# Reading a Cupin Surface: Nanobody Mutations Against a Terrabacteria Protein

One arginine gives this site much of its character. It sits on a strand of the target, a fixed positive charge among loops rich in glycine, serine and proline, and a binder has to answer it while also fitting the uneven surface around it. The target is a cupin type-2 domain-containing protein from the Terrabacteria group; cupins share a compact β-barrel fold. The binder is a nanobody, numbered here sequentially along its chain.

The structures and the rankings below were all computed; nobody has measured whether any of these nanobodies binds.

Target sequence: MTTPQIKVFRGEDHSQPDTEQTSGMSRQELAATASSWVGMVRISPGMVSGWHHQGDNDSYIYVVSGRARGEFGSGGKEHVEAGPGEVIHVPKHIVHREINPADQETLTFLVRVGLEPYVVNVDGPQG

Starting nanobody, the first parent sequence: QVQLQESGGGLVQPGGSLRLSCAASGSIFSNTSVGWYRQDPGKGRELVALINKNDKPFYAGSVKGRFTISRDNAKNTVYLEMSSLKPEDTAVYYCNAVIIINLKVDGEFWGQGTQVTVSS

Predicted structure:
Amino acid sequence: MTTPQIKVFRGEDHSQPDTEQTSGMSRQELAATASSWVGMVRISPGMVSGWHHQGDNDSYIYVVSGRARGEFGSGGKEHVEAGPGEVIHVPKHIVHREINPADQETLTFLVRVGLEPYVVNVDGPQG
Amino acid sequence: QVQLQESGGGLVQPGGSLRLSCAASGSIFSNTSVGWYRQDPGKGRELVALINKNDKPFYAGSVKGRFTISRDNAKNTVYLEMSSLKPEDTAVYYCNAVIIINLKVDGEFWGQGTQVTVSS
Repeated sequence: MTTPQIKVFRGEDHSQPDTEQTSGMSRQELAATASSWVGMVRISPGMVSGWHHQGDNDSYIYVVSGRARGEFGSGGKEHVEAGPGEVIHVPKHIVHREINPADQETLTFLVRVGLEPYVVNVDGPQG
Repeated sequence: QVQLQESGGGLVQPGGSLRLSCAASGSIFSNTSVGWYRQDPGKGRELVALINKNDKPFYAGSVKGRFTISRDNAKNTVYLEMSSLKPEDTAVYYCNAVIIINLKVDGEFWGQGTQVTVSS
């Protein structure tokens, strides 16, 4: 057992546990515990993720730069958009996808709270 | 109504190569993000590669360096060139097109899938 300590996690001090990523949606871990993950997520222009949910995890996505768009709901017909300084909350079990429809990279700071599995791919939006 | 048709799947030995094609029935691939997904039975579809409306490609880590996605707008076709194939690449491969106009999704289409099997 280790004694808990206050730590600083610096962007240049990588650990890179490979959680799922494409070159169009990169995730850089800054910190993790047994029940949380904190990192930076970069989403390239025109990137569209697959439809998925995050099991028992809540995610809080702070937009550092660019714009973030999420789609969800019946038939995928609901959406949210957020810009710099705003936070998107993605609740447990909700089927959604991320899209960067713009011509500029989106940079976000992501806090994910919960246990594995973090991403469960599905065939499409809920009908 | 636009239709996407995948082709080029088949049986191949480990280390082999295949080229998948996704042909559209109309000129829809300008202003689209076109992706290849793969799926094992009973599981969700996993994004493998995507080419955005500006022809920039993106790859899942598991296929980066082995797969190449490209677009030919004159033929209304997107290709996935797969090399150094592994048994883990065995799946049904689906083409997906997402039309993005005025910073929003304006349409989405899926193909019917093509089987890729990698075994000795």

The arginine is the target's Arg97, and in the starting model the binder's Glu108, in CDR3, formed a salt bridge with it. Nearby in CDR3, Ile100 and Leu103 lay against the target's Pro101, and Leu103 also touched Ala102. CDR1 and CDR2 covered the loop from Pro45 to Val48: Ser33 and Asn52 hydrogen-bonded to its backbone, and Leu50 rested on Met47 and Val48. Lys53 paired with the target's Asp103, while Phe58 and Tyr59 sat near Ser23 and Gly24. Each round changed the current parent sequence, which was replaced only when a variant ranked better.

## Round 1: S33Y + L50G

This pair ranked worse in predicted binding, so the parent sequence stayed. Ser33 in CDR1 had used its side chain to hydrogen-bond to the backbone of the target's Gly46. Tyr33 lost that bond and lay across Gly46, Met47 and Val48 instead. In CDR2, Gly50 gave up leucine's contact with Met47 and Val48, though its backbone now bonded to Ser23. Losing the greasy side chain at 50 may have cost more than the tyrosine returned.

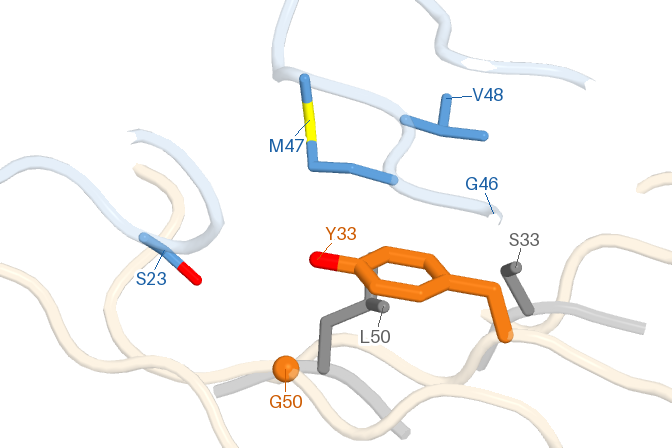
S33Y and L50G beside the target's Ser23, Gly46, Met47 and Val48, with the old side chains in gray, the new ones in orange and the target in blue. In every panel, a dashed line is a polar contact in that particular model; the text follows the consensus of the predictions, so the two can differ.

## Round 2: L50W + L103T

Predicted affinity was far lower, and the parent sequence was kept. Leu50 had covered Met47 and Val48, and Leu103 had covered Pro101 and Ala102. The model could not place the double mutant reliably, so its contacts cannot be read. Tryptophan may be too large for the space at 50, and threonine offers less greasy surface at 103; the round does not separate the two.

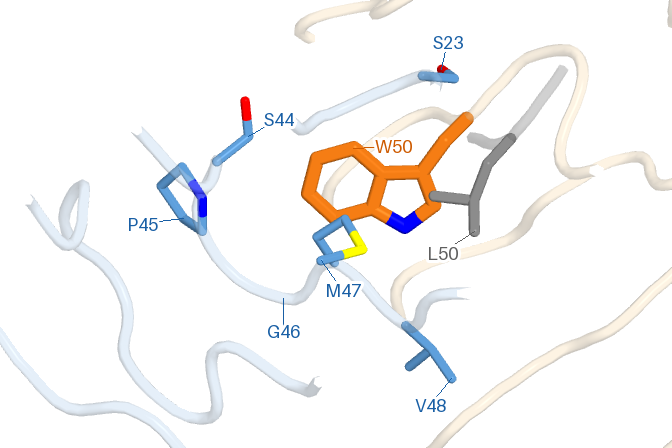
L50W near the target's Ser23, Ser44, Pro45, Gly46, Met47 and Val48.

## Round 3: N52S + L103P

A large predicted loss followed, and the parent sequence did not change. The side chain of Asn52, in CDR2, had hydrogen-bonded to the backbone of the target's Pro45 and touched Gly46. Serine is shorter and may not have reached as far. Proline at 103 also replaced a flexible leucine with a rigid ring. No dependable placement emerged, so the blame cannot be divided.

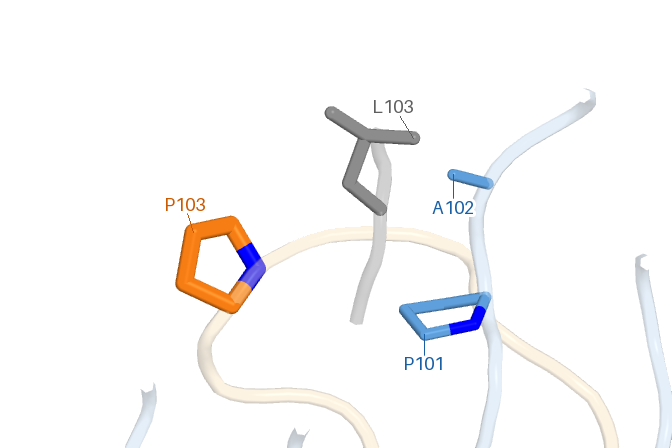
L103P, laid onto the parent's pose, near the target's Pro101 and Ala102.

## Round 4: L50T + F58Y

The combination was predicted to impair binding severely and was dropped. Leu50 had its usual place on Met47 and Val48; Phe58, also in CDR2, lay against Gly24, Ser44 and Met47. Both mutations brought a hydroxyl group to a greasy contact, which is a plausible reason for the loss. The variant's own position was too uncertain to confirm it.

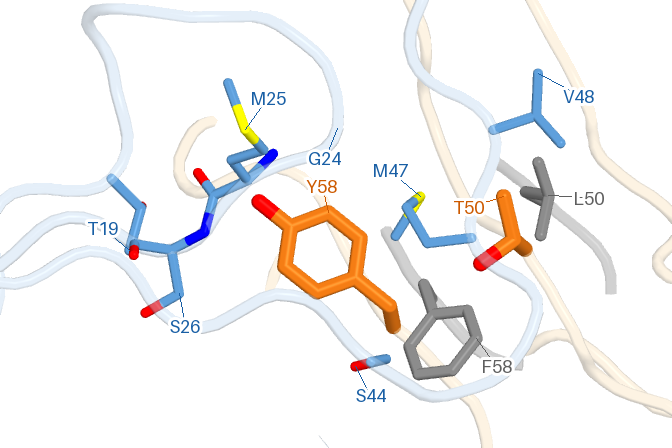
L50T and F58Y near the target's Thr19, Gly24, Met25, Ser26, Ser44, Met47 and Val48.

## Round 5: F58M + E108Q

This variant ranked far worse, leaving the parent sequence in place. Met58 remained hydrophobic but lost the aromatic ring that had touched Gly24, Ser44 and Met47. Gln108 resembles glutamate in size but carries no charge, so it could not form a salt bridge with Arg97. That missing charge is a reasonable suspect, although the pose was unreliable and the mutations were not tested apart.

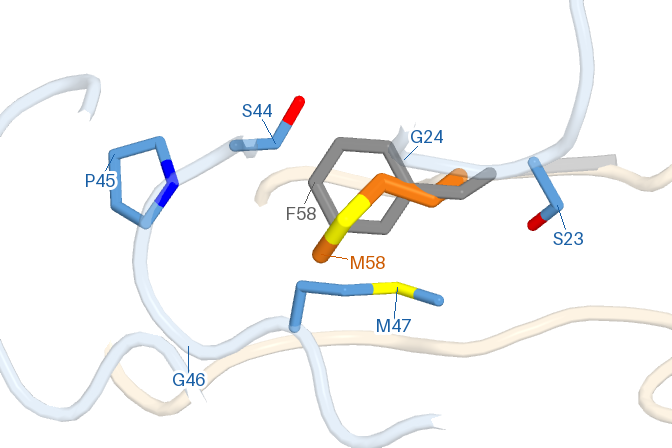
F58M near the target's Ser23, Gly24, Ser44, Pro45, Gly46 and Met47.

## Round 6: K104E + V105Y

Predicted affinity fell sharply, and the parent sequence stood. Neither CDR3 residue had been a strong contact: Lys104 only grazed Arg69 and Pro101, and Val105 lightly met Arg69, Glu71, Arg97 and Ile99. Tyrosine is much bulkier than valine and may have crowded this charged patch. The model found no trustworthy arrangement, so that remains a guess.

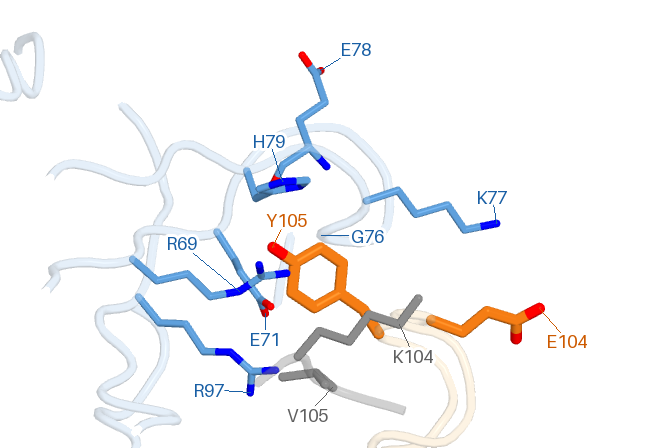
K104E and V105Y, laid onto the parent's pose, near the target's Arg69, Glu71, Gly76, Lys77, Glu78, His79 and Arg97.

## Round 7: S33E + L50Y + Y59A

Together these mutations were predicted to be very harmful, and they were not carried forward. Glu33 replaced a small hydroxyl side chain that bonded to Gly46 with a larger, charged one. Tyr50 replaced the leucine on Met47 and Val48. Tyr59 had held Ser23 through its own backbone, a kind of bond that alanine could in principle keep. The unsettled pose shows none of this directly, but size and charge at 33 and 50 may have contributed.

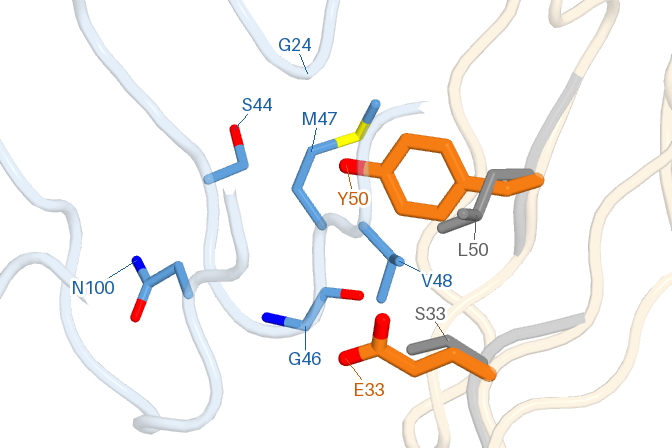
S33E and L50Y, laid onto the parent's pose, near the target's Gly24, Ser44, Gly46, Met47, Val48 and Asn100.

## Round 8: Y59T + E108W

The pair brought another large predicted loss, and the parent sequence held. Position 59 had bonded to Ser23 through the binder's backbone, while Glu108 had paired with Arg97. Tryptophan is bulky and uncharged, so it could not replace that salt bridge. This may explain much of the drop, but threonine changed at the same time and no clear placement was found.

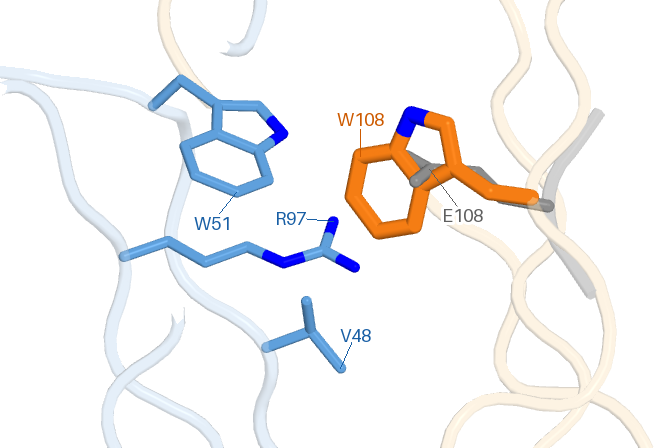
E108W, laid onto the parent's pose, near the target's Val48, Trp51 and Arg97.

## Round 9: L103M + K104L

This variant ranked far worse, and the parent sequence was retained. Met103 kept the hydrophobic character of the leucine that had met Pro101 and Ala102, but not its branched shape. Leu104 removed a positive charge and put a greasy side chain near Arg69. Either change could matter; without a dependable model, the contacts do not explain the result.

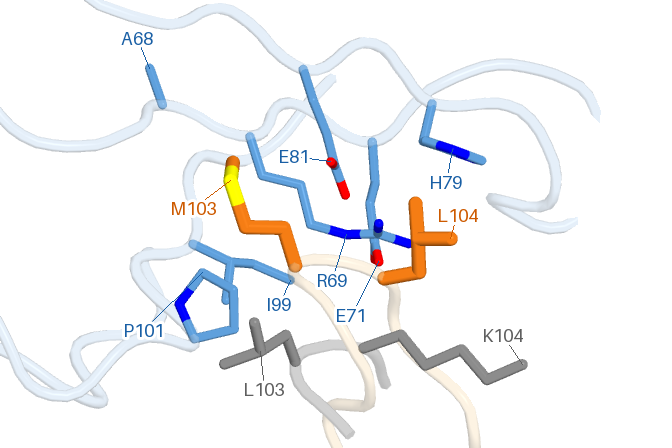
L103M and K104L, laid onto the parent's pose, near the target's Ala68, Arg69, Glu71, His79, Glu81, Ile99 and Pro101.

## Round 10: S33Y + L103V

Predicted affinity was much lower, so the parent sequence remained. Tyr33 returned, again in place of the serine that bonded to Gly46's backbone. Val103 was hydrophobic but shorter than leucine, and so perhaps less able to cover Pro101 and Ala102. The variant could not be positioned with confidence, and the two effects stay tangled.

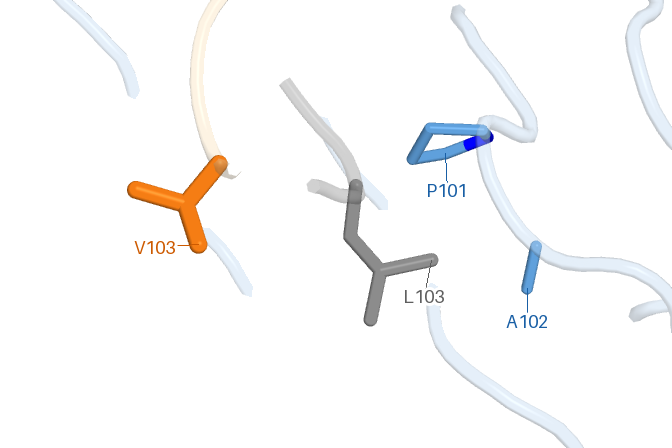
L103V, laid onto the parent's pose, near the target's Pro101 and Ala102.

## Round 11: S33T + N52T

Here the ranking improved, and the double mutant became the new parent sequence. Thr33 kept the side-chain hydrogen bond to Gly46's backbone, and its added methyl group met Val48. Thr52 lost asparagine's bond to Pro45 but still touched Gly46. Elsewhere, Phe58 let go of Met47. The extra contact at 33 may account for the predicted gain, though the mutations were not tested singly.

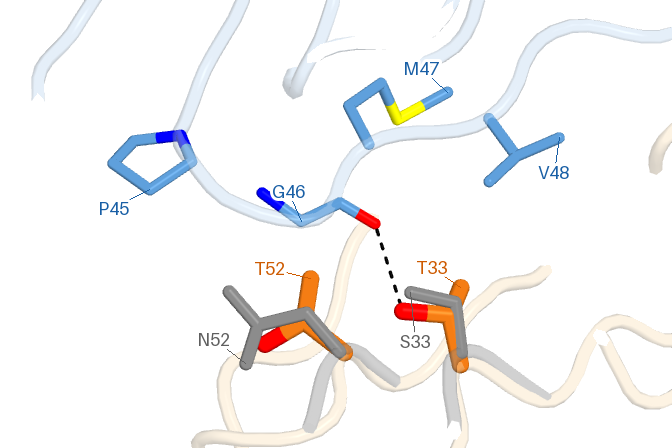
S33T and N52T near the target's Pro45, Gly46, Met47 and Val48.

## Round 12: L50F + F58Y + Y59K

These mutations ranked worse, and the threonine-bearing parent sequence was kept. Phe50 did find contacts, on Ser23, Gly24 and Met47. Tyr58, however, touched only Ser44, where phenylalanine had also met Ser23 and Gly24. Lys59 merely brushed Ser23 and lost the backbone bonding there. Thr33 also came away from Val48, and Thr52 from Gly46. The larger ring at 50 may have disturbed its neighbors, outweighing what it gained.

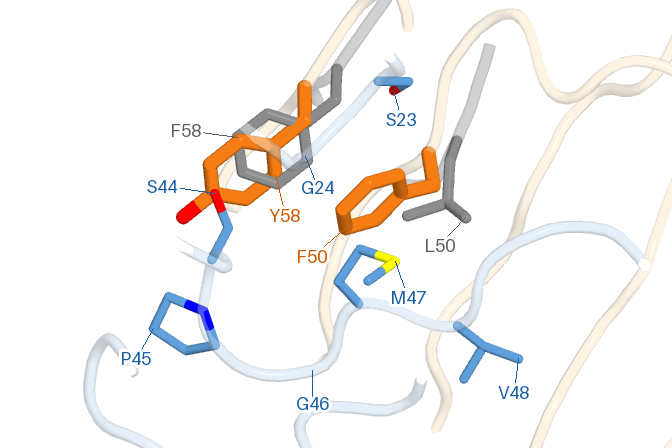
L50F and F58Y near the target's Ser23, Gly24, Ser44, Pro45, Gly46, Met47 and Val48.

## Round 13: K53F + I101E + E108D

This set was predicted to improve binding and became the parent sequence. In CDR2, Lys53 had paired with Asp103; Phe53 gave up that salt bridge and lay on Gly46 and Pro101. Asp108 was shorter than glutamate but kept both the negative charge and the link to Arg97. Residue 101 had no steady target contact before or after. Val105, though unchanged, now met Arg69. The aromatic surface at 53 may have repaid the lost charge pair, but the credit is shared.

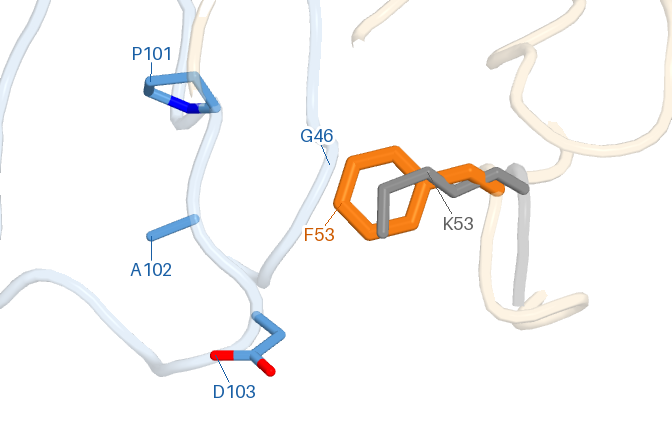
K53F near the target's Gly46, Pro101, Ala102 and Asp103.

## Round 14: F58S + Y59S

Predicted affinity was higher again, and both serines were carried forward. Ser58 gave up phenylalanine's broad contact, but stayed on Ser23 and used its side chain to hydrogen-bond to Gly24's backbone. Ser59 lost the backbone bonds to Ser23 and was left with a faint touch. Leu50 also left Val48, and Val105 left Arg69. Meanwhile the unchanged framework residue Arg45 formed a salt bridge and hydrogen bonds with Asp123. That new pairing of opposite charges may have outweighed the losses.

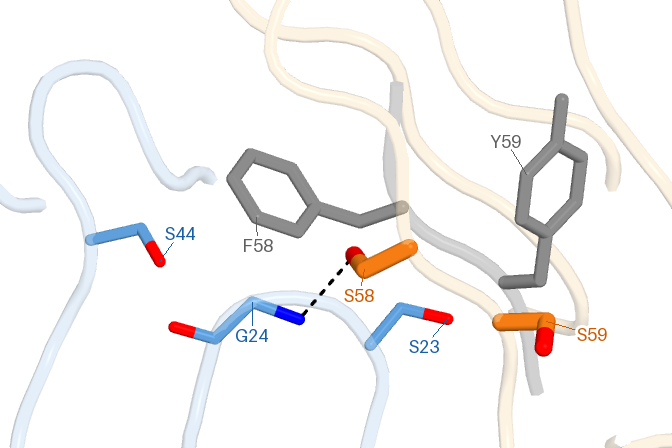
F58S and Y59S near the target's Ser23, Gly24 and Ser44.

## Round 15: F53W + S58F + I100A

The triple mutant ranked far worse, so the parent sequence stood. Phe53 had rested on Gly46, Pro101 and Asp103, Ser58 had bonded to Gly24, and Ile100 had covered Gly46 and Pro101. Alanine at 100 removed most of a hydrophobic side chain, while tryptophan and phenylalanine added bulk. Any of these could have hurt; the pose was too uncertain to say which.

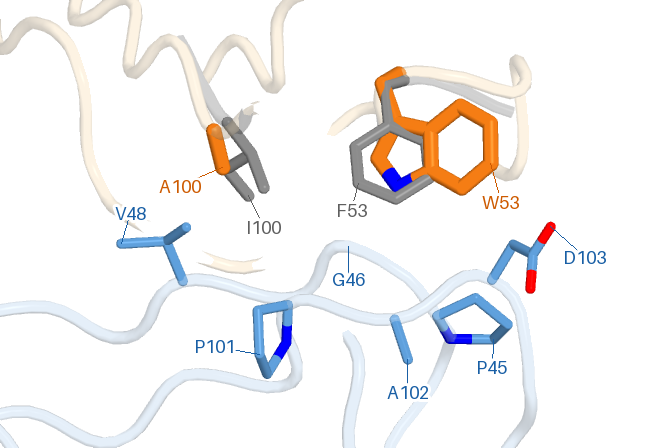
F53W and I100A, laid onto the parent's pose, near the target's Pro45, Gly46, Val48, Pro101, Ala102 and Asp103.

## The final design

The best design was the one that emerged from F58S + Y59S, carrying every mutation accepted along the way. It ranked far better than the starting nanobody in predicted binding, and its modelled interface was confident.

Final nanobody: QVQLQESGGGLVQPGGSLRLSCAASGSIFSNTTVGWYRQDPGKGRELVALITFNDKPSSAGSVKGRFTISRDNAKNTVYLEMSSLKPEDTAVYYCNAVIIENLKVDGDFWGQGTQVTVSS

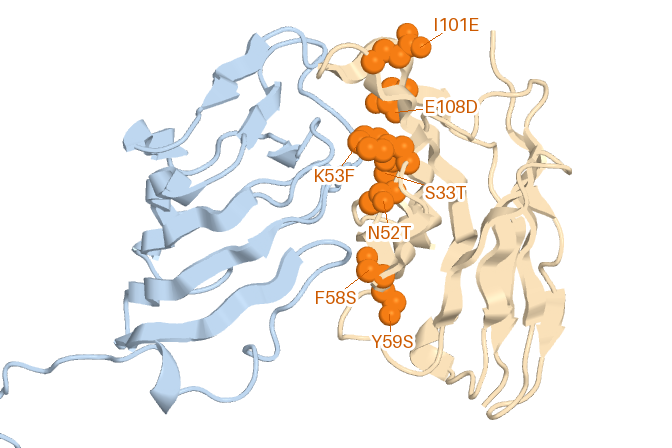
The whole final complex, with the target in pale blue, the nanobody in pale orange and the side chains that differ from the start as orange spheres.

## What this target wants from a binder

The predictions favored a binder that met the loop from Pro45 to Val48 with modest side chains. At 33, threonine kept the bond to Gly46 and added contact with Val48, while every variant with tyrosine or glutamate there lost ground. At 52, threonine appeared in a gain and serine in a loss. At 50, leucine outlasted glycine, threonine and the aromatic residues, so a mid-sized greasy side chain looked safest.

Near Pro101, the predictions favored hydrophobic cover. Leucine at 103 survived every challenge, and Ile100 was lost only in a failing combination. Phenylalanine at 53 came in with a gain; tryptophan there came with a loss.

Arg97 called for a negative charge at 108: aspartate kept the salt bridge, whereas glutamine and tryptophan appeared only in losing variants. Asp123 offered a similar opening to a positive charge, which Arg45 took in the final model.

Around Ser23 and Gly24, serines at 58 and 59 succeeded together, so their separate value is unknown. Swaps at 104 and 105 only accompanied losses. Since mutations were always tested in company, each of these lessons is a leaning rather than a rule. What the predictions most clearly advise avoiding is bulk at 33 or 50, trimming or reshaping Leu103, and removing the negative charge that faces Arg97.